# Shaping a minibinder for COMM domain-containing protein 9

The target is COMM domain-containing protein 9 from Bos taurus.

Target sequence: AALTAENFAALQSLLKASSKDVVRQLCQESFSSSALGSKNLLDVTCSSLSVTQEEAEQLLQALHRLTRLAVFRDLSSAEAILALFPENFHQNLKNLLTKIILEHVSAWRAEAQVNQISLPRLVDLDWRVDIKTSSDSISRMAVPTCLLQMKIQEDPSLCGDRPSVSDVTVELSKETLDTMLDGLGRIRDQLSAVASK

Starting minibinder: PSAEELERELREDLYRFLMRFTFIVARENGKKDLDEELIEEKVFQLIDQIVEKIKKGGSEEAILEYLAEILEAILILGMFYSKKPSQ

Predicted structure:
């Protein structure tokens, strides 16, 4: 989920800003996912930086990813934020962006928590193993497959209507189940290590 | 390794695990055109919730609950989060 070279190249358009306040405004307004589609923000960006619409779109996406990444990684120090940038990135722009992010990361985290999209709720889970066979009686092969039977309830706050419960069956091959269980074991060990520090 | 290094590694490994298996589950169940950006955002939200809680310490029971939440997220994200048509 790191920023790409294309993202860092797009950020260079900020050097065309007439003031640090323009850069600050664009950082703040690009944080919201709904703002990325805003014609108003796009128009302001084009006029403020004298860039094309395509350049403005690329810049706003890069700023969105940068500010979201800072919130996701809970970066709260200048050193941690500076580490997001490649070593060859424009030094003054890097320092300005780092300062702006430090100024806002706490507020952005609070905003993201308020606007957090809830996952649908799993209200029931059952499972069974089915044996898949060929329809040809001469060449029968038994292939075990895990079927998970789930009951899912949508979060009422997301739909605005009465919540409904859906029945969903998920099929997992033995290979997928085995590799998933191995990975969960490694994650368990890592969770334990972090908990003990 | 430092607590900061352990936390960083956990976040990175959780991200890779959740993203990888979400798409594997979707593929095995015939789901197409998953909305990777929406899935990624929900994955980041879940990772942050788990990591911030486990940093404060956790029992074996709490850890098992987090693992269950991770598995649940993989199943729900893989089965329900198809990309909406672009406008």
């Amino acid at each position: 989920a790191a920023l790409t070279a294309e993202n860092f190249a797009a950020l260079q358009s900020l050097l065309k800003a007439s003031s640090k306040d323009v850069v600050r405004q664009l950082c703040q307004e690009s944080f919201s996912s709904s703002a990325l589609g805003s014609k108003n923000l796009l128009d302001v960006t084009c006029s403020s930086l004298s860039v094309t619409q395509e350049e403005a779109e690329q810049l706003l996406q890069a700023l969105h990813r940068l500010t979201r990444l800072a919130v996701f990684r809970d970066l709260s120090s200048a050193e941690a934020i500076l580490a997001l940038f490649p070593e060859n990135f424009h030094q003054n722009l890097k320092n300005l962006l780092t300062k702006i992010i430090l100024e806002h990361v706490s507020a952005w985290r609070a905003e993201a928590q308020v606007n957090q999209i809830s996952l649908p709720r799993l209200v029931d889970l059952d499972w069974r193993v089915d044996i898949k066979t060929s329809s040809d009686s001469i060449s029968r092969m038994a292939v075990p497959t895990c079927l998970l039977q789930m009951k899912i309830q949508e979060d009422p706050s997301l739909c605005g209507d009465r919540p409904s419960v859906s029945d969903v069956t998920v099929e997992l091959s033995k290979e997928t189940l085995d590799t998933m269980l191995d990975g969960l074991g490694r994650i368990r060990d890592q969770l334990s290590a972090v908990a003990s520090k | 390794p430092s607590a900061e290094e352990l936390e960083r590694e956990l976040r990175e490994d959780l991200y890779r695990f959740l993203m990888r298996f979400t798409f594997i589950v979707a593929r095995e169940n015939g789901k197409k055109d998953l909305d990777e950006e929406l899935i990624e955002e929900k994955v980041f939200q879940l990772i942050d919730q788990i990591v911030e809680k486990i940093k404060k310490g956790g029992s074996e029971e709490a850890i098992l609950e987090y693992l269950a939440e991770i598995l649940e997220a993989i199943l729900i994200l893989g089965m329900f989060y198809s990309k909406k048509p672009s406008q």

All structures and binding outcomes here are computed predictions, with no experimental measurements behind them.

## Along the target's C-terminal helix

The first variant combines D13T, K31I, E41D and L64E. In the starting binder, Asp13 hydrogen-bonds to target Gln190 and Glu41 pairs with target Arg68, while Lys31 and Leu64 have no lasting partners. The set is predicted to leave binding about where it was.

Thr13 and Asp41 preserve the old links, Asp41 also meets target Phe72, and Glu64 forms a salt bridge with target Arg188. Water competes for charged groups, which may explain why the extra bridge adds little. The starting design remains the current lead.

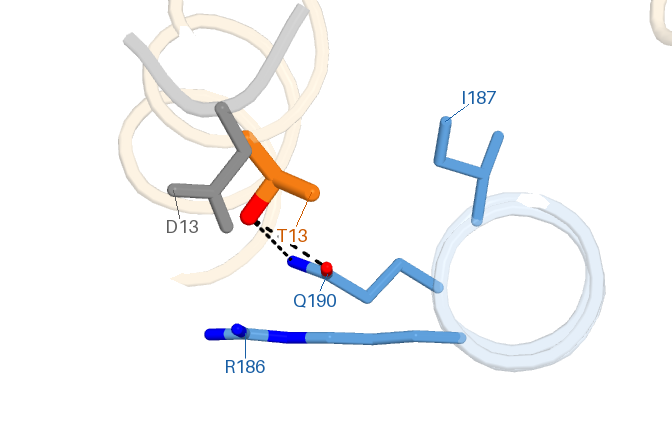
D13T, with the old side chain in gray, the new one in orange, and target Arg186, Ile187 and Gln190 in blue. Only one of the repeated predictions is pictured each time, with dashes for its possible hydrogen bonds; only those that persist from model to model count as bonds in the text.

Next come F21H, E37L and Y81F. Binder Phe21 lies against target Thr176, Thr179 and Met180, Glu37 grazes target His64, and Tyr81 rests on target Pro120. In this variant, predicted recognition of the target is essentially unchanged.

His21 trades the Thr176 contact for a hydrogen bond to Thr179, plausibly an even exchange. Leu37 finds target Arg65 and Phe81 moves to target Leu119. None of the swaps is kept.

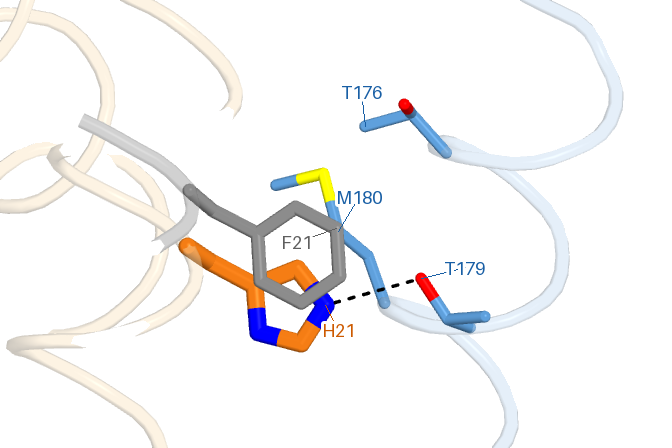
F21H beside target Thr176, Thr179 and Met180.

Another variant joins D13T and Y81F to E72Q. The original residues touch target Gln190, Pro120 and Leu122, respectively. With these swaps applied, binding is expected to be maintained, and the lead stands.

Thr13 and Gln72 keep their partners, and Phe81 again shifts to target Leu119. Neither acidic charge appears essential.

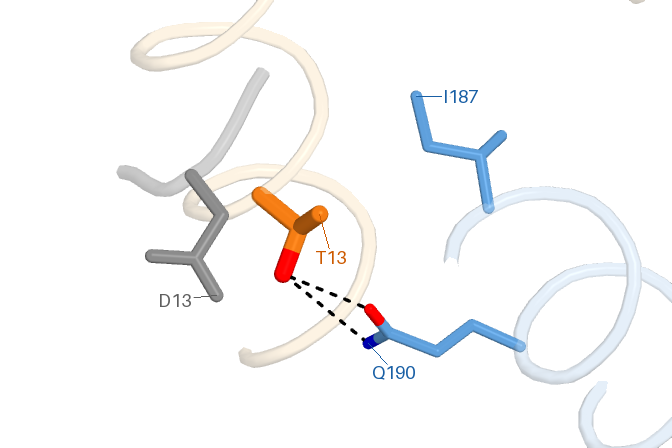
D13T near target Ile187 and Gln190.

## Around target Arg68 and Phe72

F44M, Q45D and Q49N alter the binder's second helix, where Phe44 leans on target Phe72 and both glutamines contact target Gln116. In the model, this variant seems to bind about as strongly as the current lead, which stays.

Those partners are all retained. Asp45 gains a salt bridge to target Arg68 as binder Glu41 loses its own, so the charge pair may simply have changed hands.

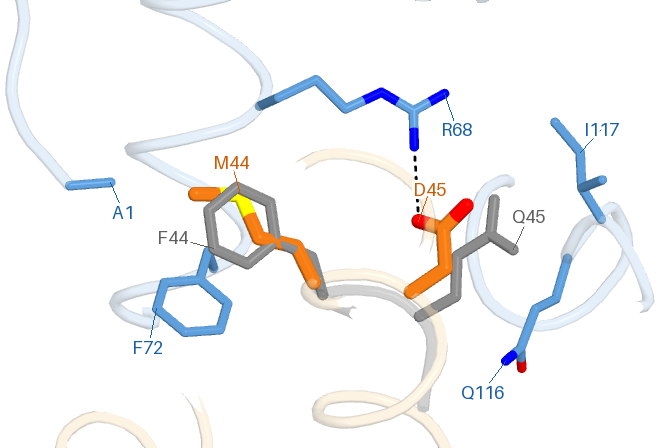
Q45D and F44M with target Arg68, Phe72, Gln116 and Ile117.

The next set is Y15F, I54L and Y81I. Binder Tyr15 touches target Ala1, Ile54 sits against target Leu191, Val194 and Ala195, and Tyr81 meets target Pro120. Bearing these swaps, the binder has much the same predicted affinity.

Phe15 and Leu54 reproduce the old contacts, as might be expected of conservative replacements, while Ile81 settles on target Leu119. The lead is unchanged.

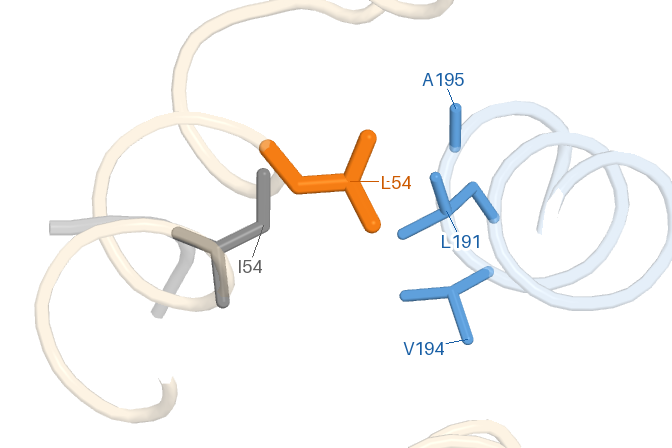
I54L against target Leu191, Val194 and Ala195.

F21H and Q45D now return with D48L. Binder Phe21 covers target Thr176, Thr179 and Met180, Gln45 touches target Gln116, and Asp48 only skims target Arg109. The combination is worth a look, because it improves predicted binding, and it becomes the current lead.

His21 hydrogen-bonds to target Thr179, while Asp45 takes over the Arg68 bridge and touches target Ile117. Leu48 lies loosely near target Val71, Arg109 and Ala112. The first two swaps appeared in neutral variants, so leucine may suit this partly nonpolar patch better than aspartate, although its effect is not isolated.

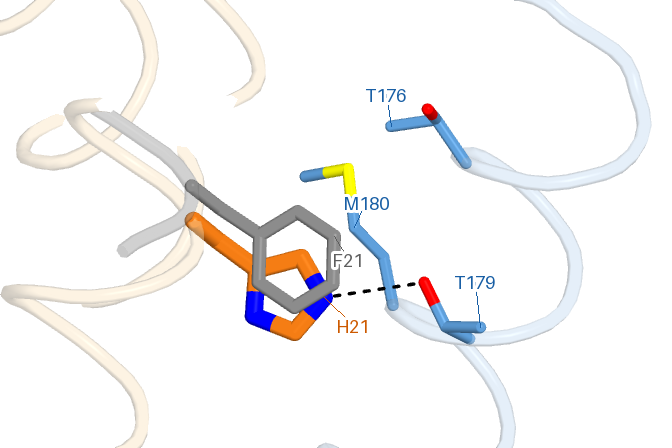
F21H alongside target Thr176, Thr179 and Met180.

## The length of the binder's second helix

E37L, E41D and I54A are applied to this lead. Binder Glu37 and Glu41 hydrogen-bond to target Gln61 and His64, respectively, and Ile54 contacts target Leu191, Val194 and Ala195. In this variant, predicted recognition is far poorer, and the swaps are dropped.

The binder cannot be placed reliably, leaving no new contacts to interpret. Lost hydrophobic bulk at position 54 could contribute in this setting, but that is a guess.

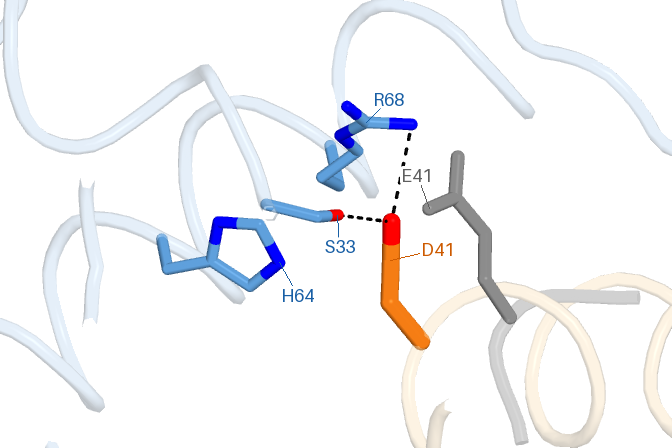
E41D with target Ser33, His64 and Arg68.

The same E37L, E41D and I54A swaps are then joined by G58A, at a binder loop glycine that just brushes target Ala195. With all four applied, computed binding is enhanced over the current lead, and all are carried forward.

Leu37 nestles against target Leu36, Gln61 and Arg65, and Asp41 hydrogen-bonds to target Ser33 and His64. Both new alanines hardly reach the target. Only G58A separates this variant from the previous one, so it makes the difference in this background. Its contacts do not explain why; perhaps alanine, being less flexible than glycine, steadies the loop.

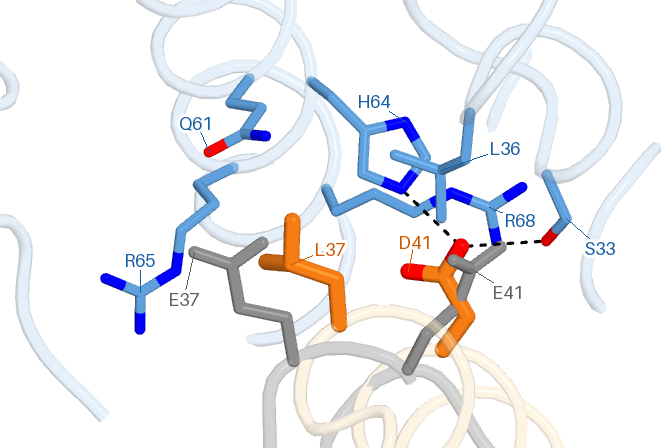
E41D and E37L among target Ser33, Leu36, Gln61, His64, Arg65 and Arg68.

Next are R20E, F44M and Q49Y. Binder Arg20 has no regular partner, and Phe44 now touches target Ala1, Arg68 and Phe72. Gln49 hydrogen-bonds to the backbone of target Ala112 and Asn115. The prediction suggests that this variant binds slightly more strongly, making it the current lead.

Met44 keeps only Phe72, Tyr49 lies on target Gln116, and Glu20 stays unengaged. These contacts offer no clear reason for the small gain.

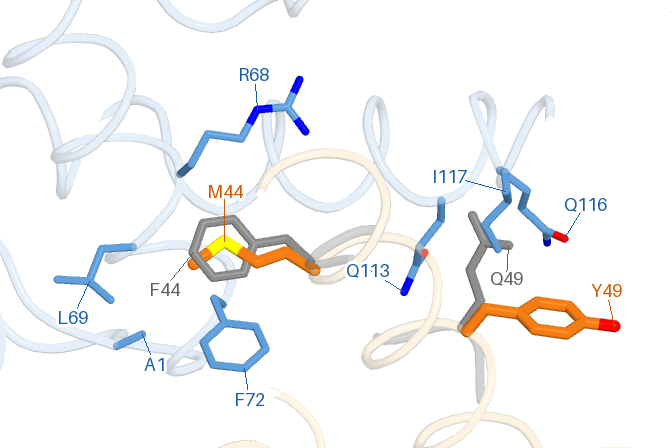
F44M and Q49Y with target Arg68, Phe72, Gln113, Gln116 and Ile117.

## Target Ser173 to Met180 and the nearby strands

E28I, A58I and L75I follow. Binder Glu28 hydrogen-bonds to target Ser173 and Thr176, Ala58 grazes target Ala195, and Leu75 rests on target Leu148 and Met150. Carrying these isoleucines, the binder is predicted to bind with about unchanged strength, so the lead stays.

Ile28 lies against target Glu171 and Thr176, where packing may compensate for the missing hydrogen bonds. Ile75 touches target Met150 and Val170, and Ile58 remains peripheral.

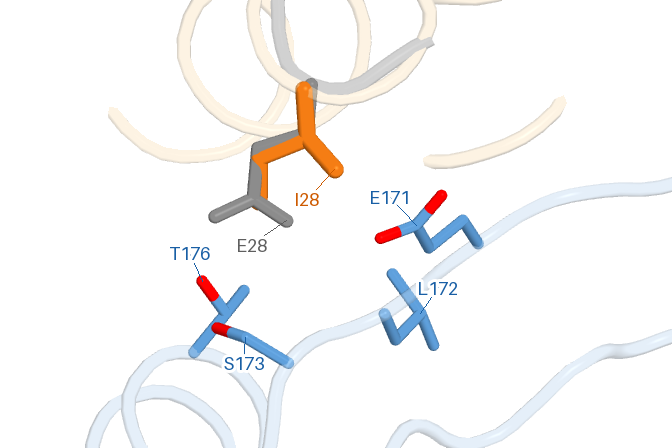
E28I beside target Glu171, Leu172, Ser173 and Thr176.

H21F, L37E and L48D restore starting residues. In the lead, His21 hydrogen-bonds to target Thr179, Leu37 contacts target Leu36, Gln61 and Arg65, and Leu48 has settled on target Phe72. This set deserves attention because it greatly impairs predicted binding, and it is discarded.

Phe21 loses the hydrogen bond, and Glu37 keeps only Gln61. Asp48 gains a salt bridge to target Arg109 and a hydrogen bond to target Gln113, but leaves Phe72. Elsewhere, like charges draw close, including binder Glu7 and target Asp74. Lost nonpolar packing and added repulsion may outweigh the new polar links.

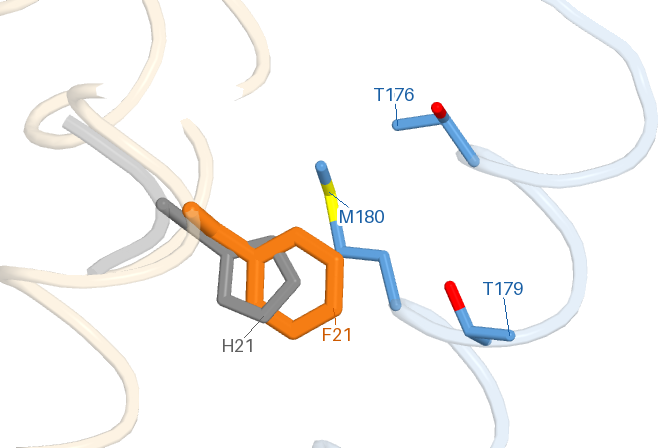
H21F near target Thr176, Thr179 and Met180.

H21I, I24L and E28M all fall on the binder's first helix. His21 bonds to target Thr179, Ile24 touches target Thr176, and Glu28 bonds to target Ser173 and Thr176. Modelled recognition is far poorer in this variant, and the lead holds.

No dependable binding arrangement emerges. Since Ile28 was tolerated earlier, the trouble may be removing both polar side chains together, or fitting the new shapes along one helix face.

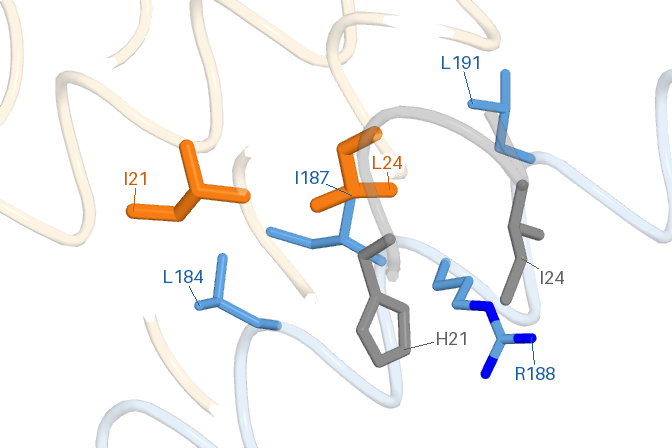
I24L and H21I, with the old binder overlaid on the new pose, near target Leu184, Ile187, Arg188 and Leu191.

The next variant carries N29S, L75M and Y81L. Binder Asn29 hydrogen-bonds to the backbone of target Glu171, Leu75 meets target Leu148 and Met150, and Tyr81 now touches target Leu119. With these swaps in place, binding is predicted to hold steady.

Met75 extends to target Leu172 and Met180 as well, while Ser29 loses the hydrogen bond and Leu81 disengages. Gains and losses plausibly cancel, and the lead is retained.

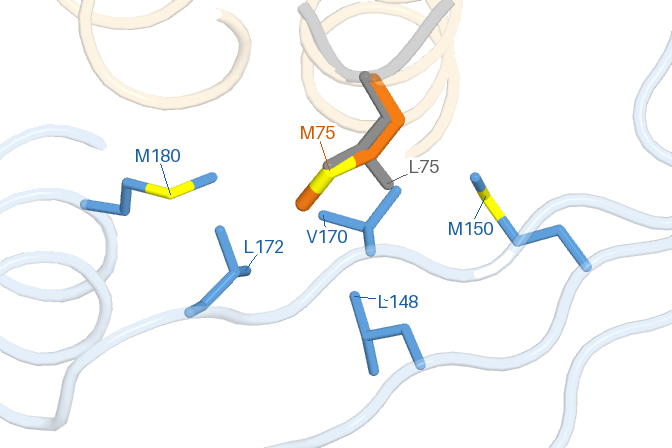
L75M among target Leu148, Met150, Val170, Leu172 and Met180.

S2E, E28T and Y81F come next. Binder Ser2 has no persistent contact, Glu28 bonds to target Ser173 and Thr176, and Tyr81 rests on target Leu119. The model indicates that this variant binds less strongly than the current lead, so it is set aside.

None of the new residues holds a steady contact, and binder His21 loses its hydrogen bond to target Thr179. Threonine may offer neither glutamate's reach nor isoleucine's packing surface, though the other swaps could contribute.

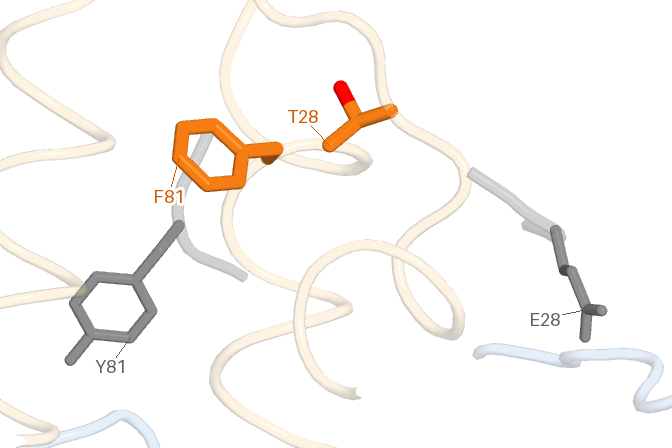
E28T and Y81F, with the old binder overlaid on the new pose and no target residue near enough to draw.

## The charged edges of the interface

Another variant combines L6E, R11S and K42Q. Binder Leu6 touches target Ala193 and Lys197, Arg11 hydrogen-bonds to the backbone of target Phe72 and Arg73, and Lys42 lies on target Leu119. Bearing these swaps, the binder has similar computed affinity, and the lead stays.

Glu6 forms a salt bridge with Lys197, Ser11 touches Phe72 without the hydrogen bonds, and Gln42 makes only glancing contact. The new charge pair may offset the losses.

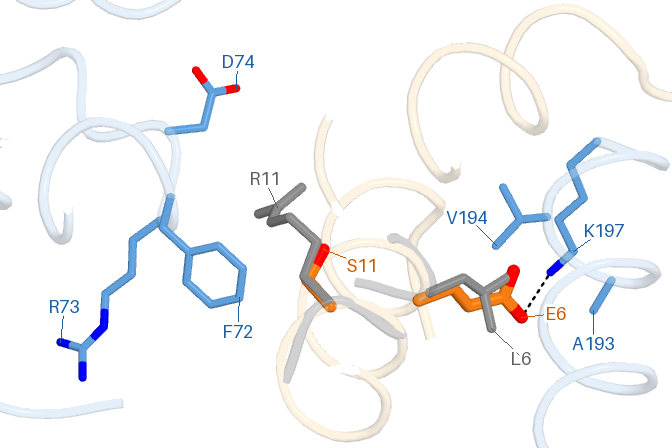
L6E and R11S with target Phe72, Arg73, Ala193 and Lys197.

L37E, D45Q and E72Q rearrange the binder's charges. Leu37 contacts target Leu36, Gln61 and Arg65, Asp45 pairs with target Arg68, and Glu72 bonds to the backbone of target Leu122. The trio is instructive because it scarcely moves predicted binding, and it is not adopted.

Glu37 hydrogen-bonds to Gln61, Gln45 gives up the salt bridge, and Gln72 still touches Leu122. Tolerance of L37E here suggests that the large loss with H21F, L37E and L48D owes more to positions 21 and 48, or to the combination.

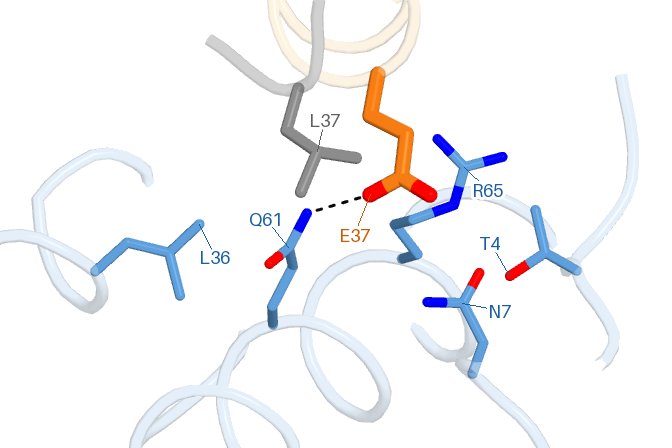
L37E beside target Leu36, Gln61 and Arg65.

## What the target wants from a binder

The best design carries R20E, F21H, E37L, E41D, F44M, Q45D, D48L, Q49Y, I54A and G58A. It is predicted to bind far better than the start, with a confidently modelled interface.

Final sequence: PSAEELERELREDLYRFLMEHTFIVARENGKKDLDELLIEDKVMDLILYIVEKAKKGASEEAILEYLAEILEAILILGMFYSKKPSQ

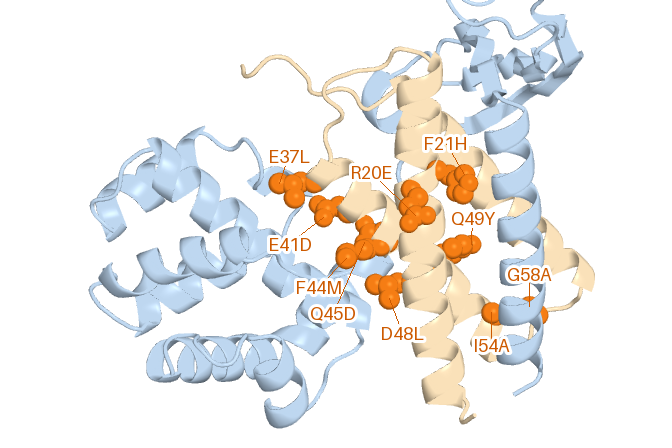
The final complex, with the target in pale blue, the binder in pale orange and side chains changed from the start as orange spheres.

The predictions favor a broad hydrophobic face. Binder Leu10, Leu14, Phe17, Ile63 and Leu67 cover the target's C-terminal helix, while Leu75, Ile76, Met79 and Phe80 cover its strands. Of these, only position 75 was varied, accepting isoleucine or methionine. Around target Phe72, the models favor nonpolar side chains at binder positions 44, 47 and 48.

The favored polar residues are histidine at binder position 21 for target Thr179, and aspartates at 41 and 45 near target His64 and Arg68, although glutamine can serve at 45. Position 28 accepts hydrogen-bonding glutamate or well-packed isoleucine. Positions 13, 37, 72 and 81 appear forgiving.

The predictions argue against glycine at 58 alongside Leu37, Asp41 and Ala54, against restoring Phe21 and Asp48 together, and against making both 21 and 28 nonpolar. Threonine at 28 is also suspect. Most of these preferences come from grouped swaps, so they are best applied as combinations.